# Nanobody substitutions against a Lachnospiraceae acylphosphatase

A histidine on one helix of the target, a Lachnospiraceae acylphosphatase, offers a nanobody (VHH) both a ring to pack against and nitrogens for hydrogen bonding. Nothing here has been assayed: the structures and all effects on binding are model predictions.

Target sequence: MTIRRYYKVYGEVQAVGFRHFSKVVADEYHLTGYVRNEYDGSVTIEVQGEEDIVRNFLEEVEKVSYHIEISRFSWENLAICSQETSFSIL

Starting nanobody: QVQLVESGGGLVQPGGRLRLSCAASGFTVSTASMQWYRQSPGTERELVAAIIAGTGETDYGDSVKGRFTISRDNAKTTVYLEMNSLKPEDTATYYCSAIIRLKQYWGRGTQVTVSS

Folding the sequences together gives this model.
């Protein structure tokens, strides 16, 4: 089943690598969406694709991210965007 | 088999420049996420620069931003790190890395020493 999920992520998450490795994971699993740094030091992600992968997305990113420390995050499921074909670093 | 072989390290004076090369084999370089890491004795390995598969977007650690440039030559299957305005704190072993199907592969490293 395809789902779309919003994540807001806090911690050492605007260091080099987090957005890069988010896209690496997303592309491997054919997920679509985006990742964006926010002015408050948090990162916003919307990620869409296979439900099990989307639910575990942050864990997968941490596995390949050598310097990333997520201290906390929040999430919300969103409506699917059927036109979306890629995962973008914004 | 995936192989990554770094070269171009050496001794350089502060303010100098070096170009590191990472010769890659056993995979298509443009389809992998490629990175340079560095490590000094007694410290954790830190990410210096990264280049994304396909599009070639780059990112850098704060301490090297504006001084270092990662690039890729797909025809030569090589990833480069151009290092300018080198400082003593850039002294480290530099490692090339690739992520292929979410597995990370490492080269053996090349030593860079910045000293007067």
């Amino acid at each position: 089943m395809t789902i779309r999920r919003y994540y807001k992520v806090y911690g050492e998450v605007q260091a080099v690598g987090f957005r890069h490795f988010s896209k690496v994971v997303a592309d491997e699993y054919h997920l679509t969406g985006y990742v964006r740094n926010e002015y408050d030091g948090s990162v916003t992600i919307e990620v869409q694709g296979e439900e099990d992968i989307v639910r575990n997305f942050l864990e997968e990113v941490e596995k390949v991210s050598y310097h990333i420390e997520i201290s906390r995050f929040s999430w919300e499921n969103l409506a699917i965007c059927s036109q979306e074909t890629s995962f973008s670093i914004l | 088999q995936v192989q990554l072989v770094e070269s171009g390290g050496g001794l350089v004076q502060p303010g100098g420049r070096l170009r590191l090369s990472c010769a890659a084999s056993g995979f298509t370089v443009s389809t992998a996420s490629m990175q340079w890491y560095r490590q000094s004795p007694g410290t954790e390995r830190e990410l210096v620069a990264a280049i994304i598969a396909g599009t070639g977007e780059t990112d850098y650690g704060d301490s090297v931003k504006g001084r270092f440039t990662i690039s890729r030559d797909n025809a030569k299957t090589t990833v480069y790190l151009e290092m300018n305005s080198l400082k003593p704190e850039d002294t480290a072993t530099y490692y090339c890395s690739a992520i292929i199907r979410l597995k990370q592969y490492w080269g053996r490293g090349t030593q860079v020493t910045v000293s007067s």

Numbering runs sequentially along each chain and follows no antibody scheme. The histidine is target His20, which at the start is hydrogen-bonded to binder Ser33 and flanked by binder Ala50 and Ile52. Binder Gln35 and Ile99 rest on target Phe21, while binder Leu102 lies against target Val24, Val25, Glu28, Tyr29 and Val64. All substitutions are in the binder, and each design is built on the running best and compared with it.

Design 1. S33A+Q104M scores above the starting nanobody. In CDR1, Ala33 gives up the serine's hydrogen bond to target His20 and only grazes His20 and Val24. In CDR3, Gln104 has no stable partner, whereas Met104 lies against target Phe21. A flexible nonpolar chain plausibly suits that ring, although the credit cannot be divided. Both substitutions are carried forward.

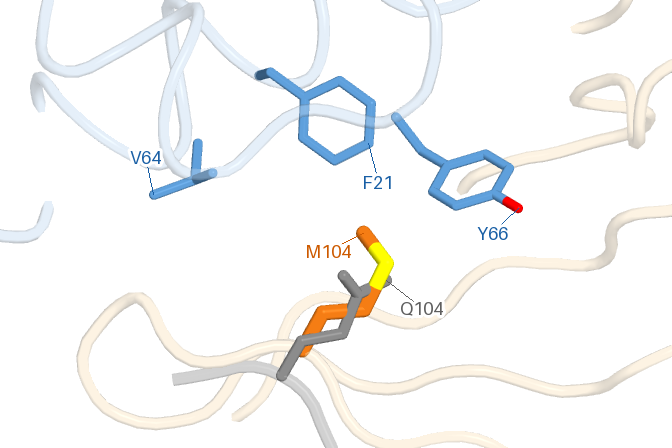
Q104M near target Phe21, Val64 and Tyr66, with the old side chain in gray, the new one in orange and target residues in blue. Each close-up shows one of several predicted models, with close polar atoms joined by dashes; the discussion ignores those that don't recur across predictions.

Design 2. With I51S+E57R, computed binding goes down sharply. CDR2 position 51 only brushes target His20 either way. Glu57 is barely in reach of target Lys23 and Ile89, while Arg57 leans on Ile89 and hydrogen-bonds to its backbone. Binder Leu47 loses target Val16. A positive charge near target Arg19 and Lys23 may be unfavorable, but neither substitution is tested alone.

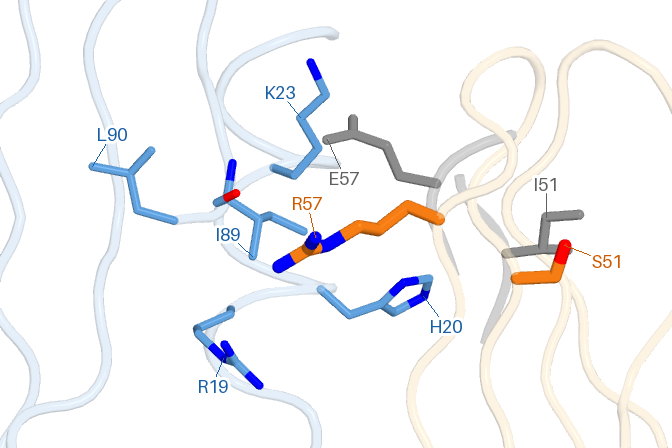
E57R and I51S with target Arg19, His20, Lys23, Ile89 and Leu90.

Design 3. I52F+M104H scores far below the running best. Phe52 in CDR2 keeps the isoleucine's contacts with target His20 and Lys23 and extends to Val24 and Ile89. His104 stays on target Phe21, as methionine does, and adds a hydrogen bond to the backbone of target Val64. These added contacts do not explain the drop.

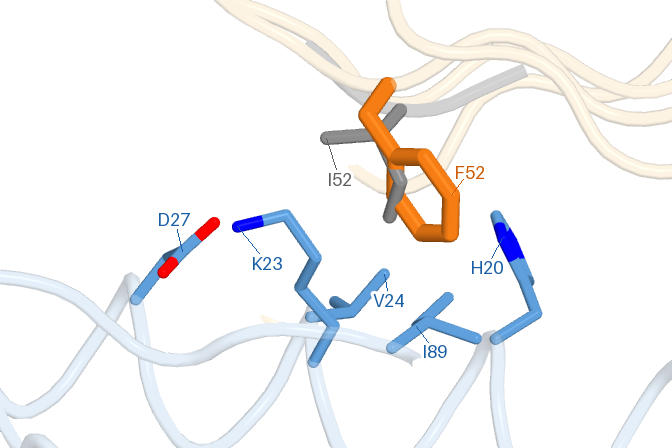
I52F among target His20, Lys23, Val24, Asp27 and Ile89.

Design 4. L102F scores below the running best. The leucine in CDR3 fits against target Val24, Val25, Glu28, Tyr29 and Val64, whereas phenylalanine keeps the last three and loses Val24 and Val25. A flat ring probably cannot settle against those valines as the branched tip of leucine does, so hydrophobicity alone seems insufficient.

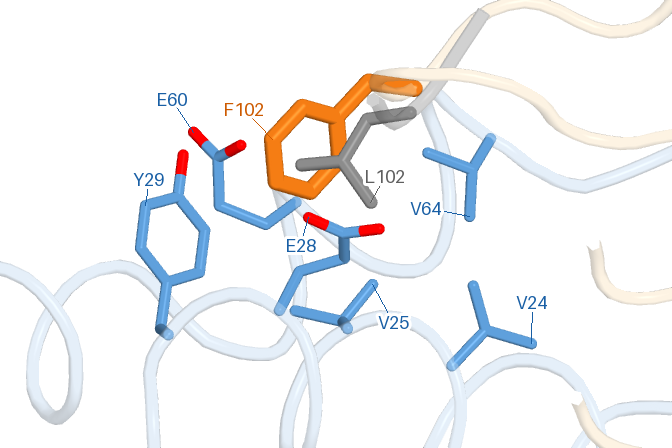
L102F with target Val24, Val25, Glu28, Tyr29, Glu60 and Val64.

Design 5. Computed binding goes down steeply for Q35R+A50H. In the running best, CDR1 Gln35 hydrogen-bonds to target His20 and lies against His20 and Phe21, and CDR2 Ala50 also touches His20. The variant cannot be placed reliably on the target. Two larger side chains may crowd the histidine, though either could be responsible.

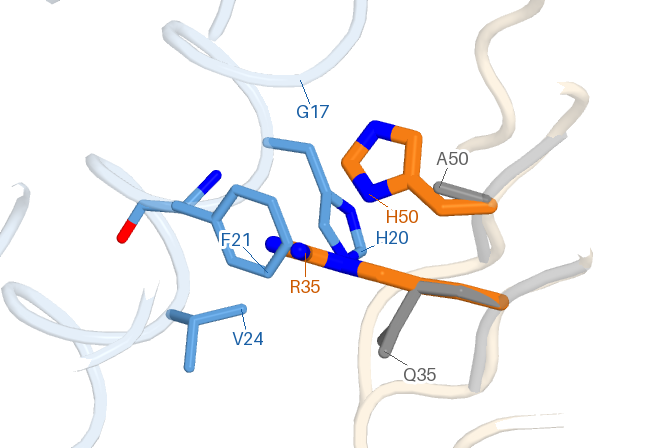
Q35R and A50H laid onto the earlier design's pose, near target Gly17, His20, Phe21 and Val24.

Design 6. L102D scores far below the running best, and its position on the target is uncertain. Aspartate puts a short, charged side chain where leucine covers target Val24, Val25, Tyr29 and Val64. It would probably have to shed water with little in return, and it may also be repelled by target Glu28.

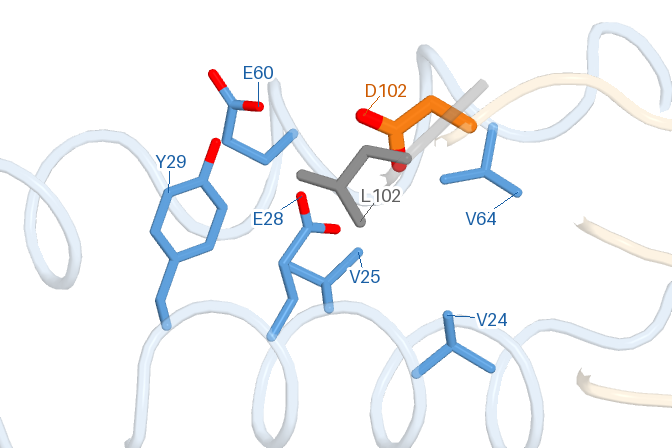
L102D with target Val24, Val25, Glu28, Tyr29, Glu60 and Val64.

Design 7. With E57F, computed binding goes up. The CDR2 glutamate hardly touches target Lys23 and Ile89, but phenylalanine rests on Ile89, and binder Ile99 gains contact with target Val64. The likely benefit is that a broad nonpolar ring covers an isoleucine that the carboxylate leaves largely unused. Phe57 joins the running best.

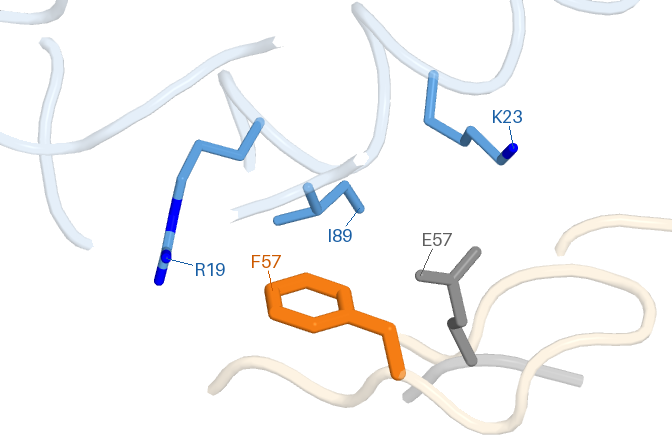
E57F beside target Arg19, Lys23 and Ile89.

Design 8. I52H+I99L scores about level with the running best. His52 keeps target Lys23 and exchanges packing on His20 for a hydrogen bond to target Asp27. In CDR3, Leu99 covers target Phe21, Val24 and Val64 just as isoleucine does, though binder Leu102 loses Val24. The changes may each be neutral or may cancel. Neither is carried forward.

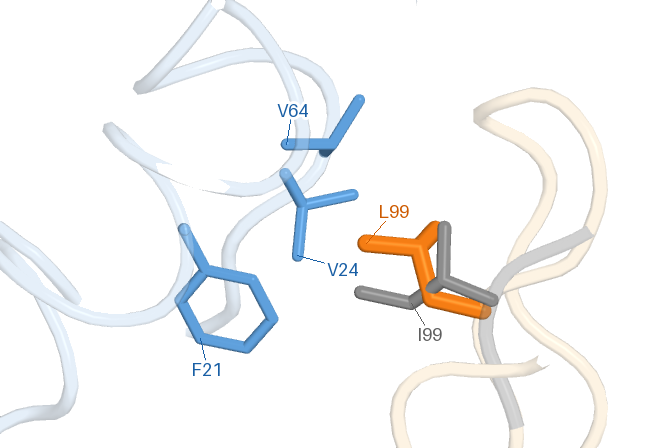
I99L with target Phe21, Val24 and Val64.

Design 9. I52F+F57E sends computed binding a long way down. Phe52 again adds target Val24 and Ile89 to His20 and Lys23, while Glu57 trades packing on Ile89 for a salt bridge with Lys23. Binder Leu47 shifts from target Val16 to His20, binder Gln35 loses target Phe21, and binder Tyr37 loses target Tyr66. Undoing design 7 probably contributes, and the bulkier residue at 52 may also displace the binder.

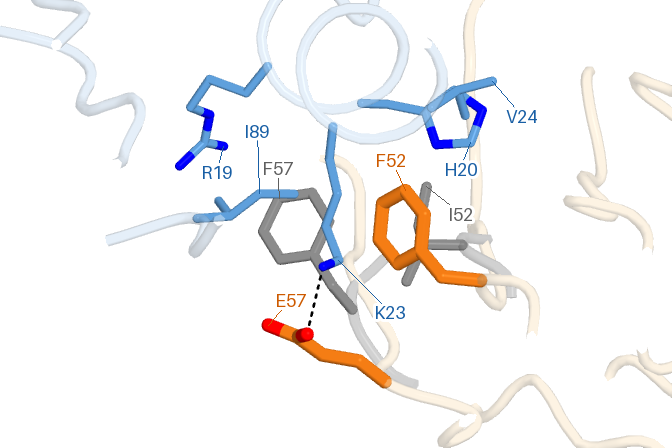
I52F and F57E with target Arg19, His20, Lys23, Val24 and Ile89.

Design 10. L102N scores far below the running best, with no dependable binding pose. Asparagine is close to leucine in size and carries no charge, yet it fails to replace leucine against target Val24, Val25, Tyr29 and Val64. This suggests that the aspartate in design 6 suffers from more than repulsion: polarity itself seems to suit this patch poorly.

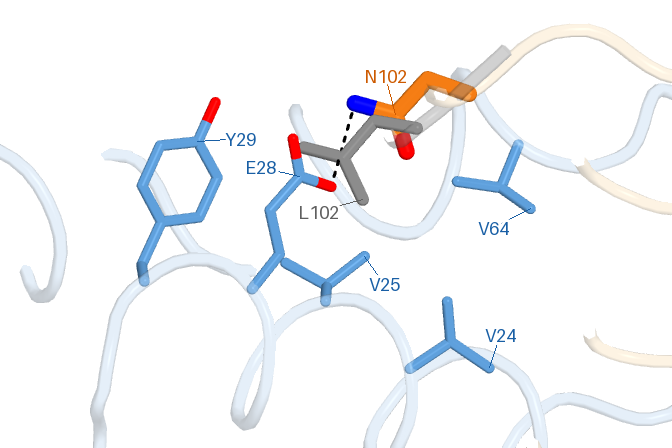
L102N near target Val24, Val25, Glu28, Tyr29 and Val64.

Design 11. For I51R+L102D, computed binding goes down heavily. Ile51 only skims target His20, whereas Leu102 covers the patch around target Val25 and Tyr29, and the variant has no well-defined placement. L102D does the same on its own in design 6, so little can be inferred about Arg51 except that it offers no rescue.

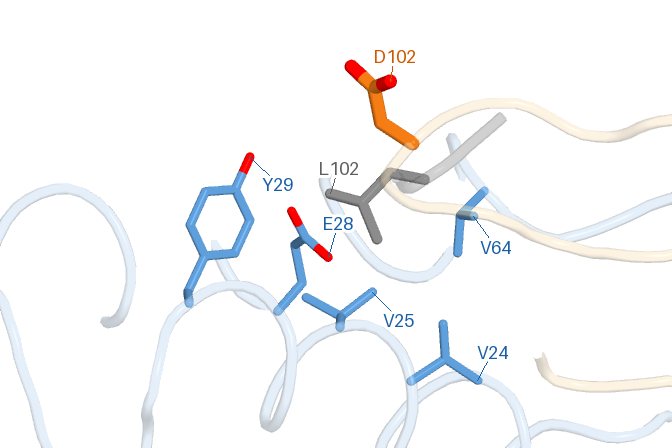
L102D laid onto the earlier design's pose, with target Val24, Val25, Glu28, Tyr29 and Val64.

Design 12. A50V+I51Q scores above the running best. Val50 keeps the alanine's contact with target His20 and also reaches Val16, while Gln51, like isoleucine, only grazes His20. Binder Phe57 gains target His20, binder Asp59 gains target Val16, and binder Arg101 gains target Glu28. Binder Gln35 stops packing on His20, and binder Leu102 leaves target Val64. Valine plausibly fills a small nonpolar gap, though its effect is not isolated. Both substitutions are carried forward.

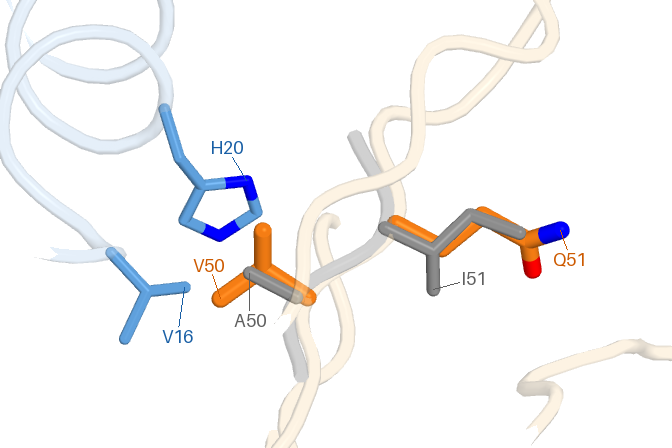
A50V and I51Q with target Val16 and His20.

Design 13. L102V scores far below the running best. Leucine now lies against target Val24, Val25, Glu28 and Tyr29. Valine keeps Val25 and Glu28 and picks up Val64, but loses Val24 and Tyr29. It is nonpolar but one carbon shorter and branched next to the backbone, so it probably cannot span the patch.

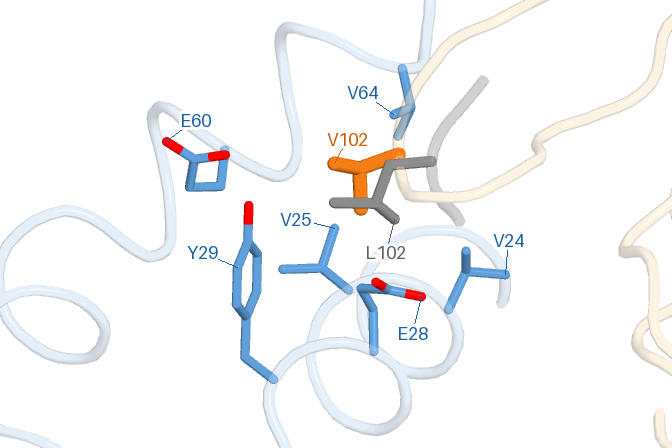
L102V among target Val24, Val25, Glu28, Tyr29, Glu60 and Val64.

Design 14. Computed binding goes down markedly with V50S+D59L. Ser50 still touches target His20 and hydrogen-bonds to it, but loses Val16, and binder Gln35 loses its own bond to His20. In CDR2, Leu59 gives up the aspartate's salt bridge with target Arg19 and its contact with Val16, moving onto Gly17 and His20. Binder Leu47 also leaves Val16, and binder Phe57 leaves Arg19. Binder Ala33 gains target Val24, and binder Leu102 and Met104 gain target Val64, apparently too little to offset these losses.

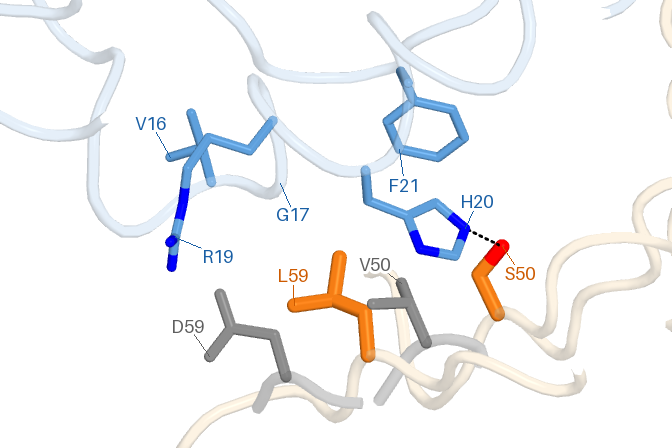
V50S and D59L with target Val16, Gly17, Arg19, His20 and Phe21.

Design 15. F57I+I99Y scores far below the running best and yields no trustworthy pose. It replaces both the ring that covers target Arg19, His20 and Ile89 and the isoleucine that sits against target Phe21, Val24 and Val64. Tyrosine may be too bulky for the latter spot, but this pair cannot establish that.

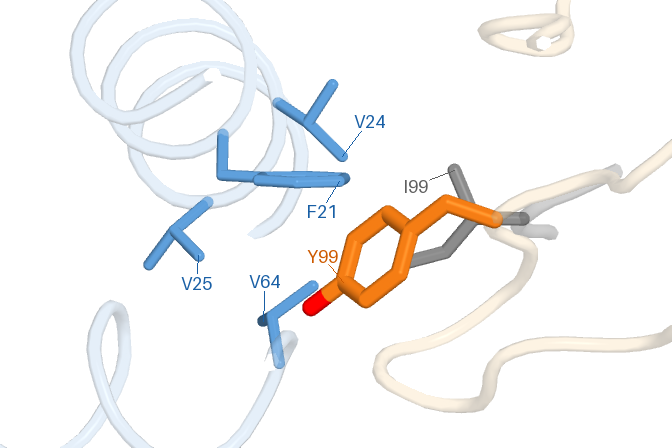
I99Y near target Phe21, Val24, Val25 and Val64.

Design 16. With F57I alone, computed binding goes down sharply. Isoleucine holds none of the phenylalanine's contacts with target Arg19, His20 and Ile89. Binder Ile99 loses target Val64 and binder Arg101 loses target Glu28, while binder Leu47 gains target Phe21 and binder Leu102 gains Val64. The ring's reach and flat face appear to matter. This substitution could account for the drop in design 15, leaving the effect of Tyr99 unresolved.

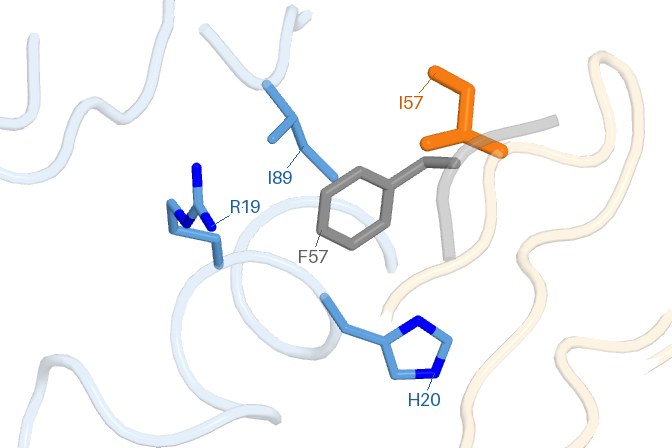
F57I with target Arg19, His20 and Ile89.

Design 17. V50A+F57L scores far below the running best. Ala50 retains target His20 but no longer reaches Val16, and Leu57 makes no lasting contact where the ring covers target Arg19, His20 and Ile89. Binder Asp59 loses Val16 and binder Arg101 loses target Glu28, though binder Gln35 and Leu102 regain packing on target His20 and Val64 respectively. Leucine seems to fall short as isoleucine does, but the smaller residue at 50 may share the cost.

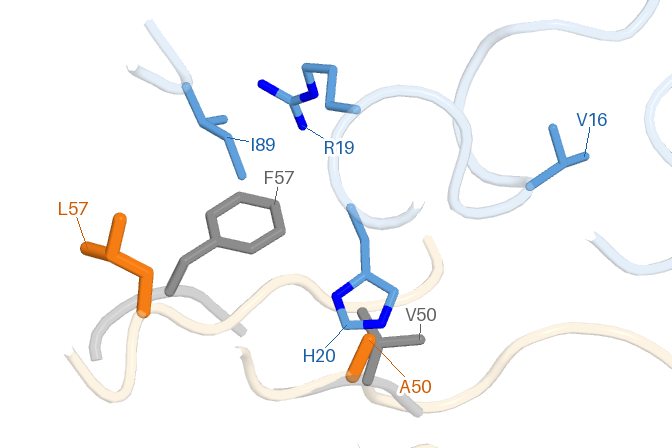
F57L and V50A with target Val16, Arg19, His20 and Ile89.

Design 18. L102E takes computed binding far down, and the binder cannot be positioned with confidence. Glutamate is longer than aspartate, but it still brings a carboxylate to the nonpolar surface that leucine covers on target Val24, Val25 and Tyr29. The like charges of target Glu28 and Glu60 nearby probably add to the mismatch.

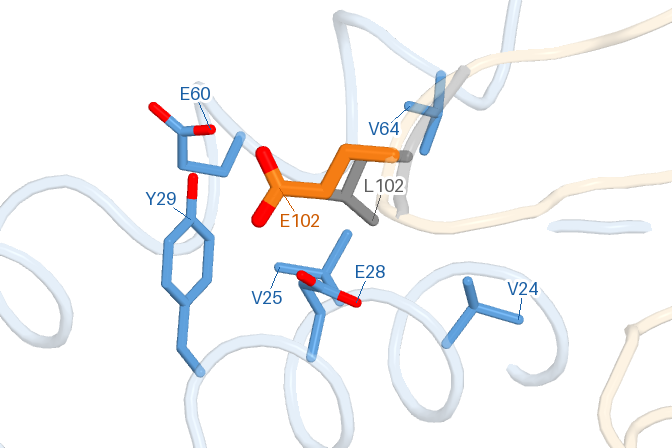
L102E laid onto the earlier design's pose, with target Val24, Val25, Glu28, Tyr29, Glu60 and Val64.

Design 19. Q35I scores far below the running best. Isoleucine still rests on target Phe21 but cannot make the glutamine's hydrogen bond to His20. Binder Val50 loses target Val16, binder Phe57 loses target Arg19, and target Val64 passes from binder Ile99 to Leu102. The amide probably satisfies the covered histidine and helps hold the surrounding contacts in register.

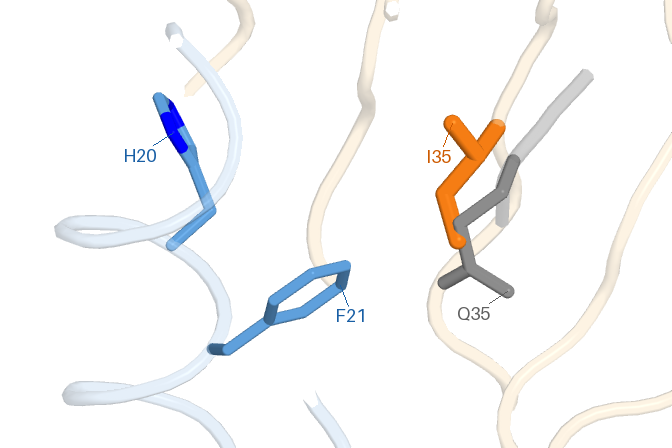
Q35I beside target His20 and Phe21.

The best design overall is design 12, which carries S33A+A50V+I51Q+E57F+Q104M. It scores far above the starting nanobody, and its interface is predicted with confidence.

Final nanobody: QVQLVESGGGLVQPGGRLRLSCAASGFTVSTAAMQWYRQSPGTERELVAVQIAGTGFTDYGDSVKGRFTISRDNAKTTVYLEMNSLKPEDTATYYCSAIIRLKMYWGRGTQVTVSS

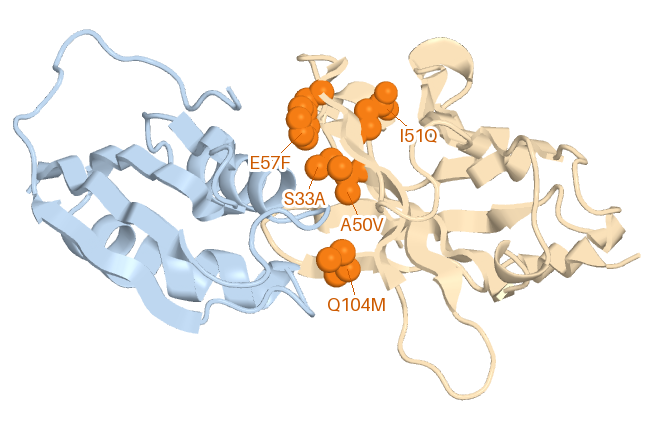
The whole final complex, with the target in pale blue, the binder in pale orange and the side chains that differ from the start as orange spheres.

Against this target, the predictions favor well-fitted nonpolar side chains around a few polar contacts. Binder position 102 does best with leucine on target Val24, Val25, Glu28 and Tyr29. Position 57 does best with phenylalanine across target Arg19, His20 and Ile89, and position 35 with a glutamine that hydrogen-bonds to His20 while resting on Phe21.

The supporting choices are less certain because they are only varied in pairs. The favored binder has Val50 on target Val16 and His20, Ile52 on target His20 and Lys23, and Asp59 paired with target Arg19. It covers target Phe21 with Ile99 and Met104, and leucine at 99 appears tolerable. Binder Leu47, Glu44 and Arg101 meet target Val16, His67 and Glu28 respectively, but are never substituted.

The predictions argue against polar or acidic residues at binder position 102, and against valine or phenylalanine there. They also disfavor smaller aliphatic or charged residues at 57, loss of the amide at 35 and, more tentatively, phenylalanine at 52. An added hydrogen bond or salt bridge is no assurance of better computed binding, especially when it comes at the cost of existing packing.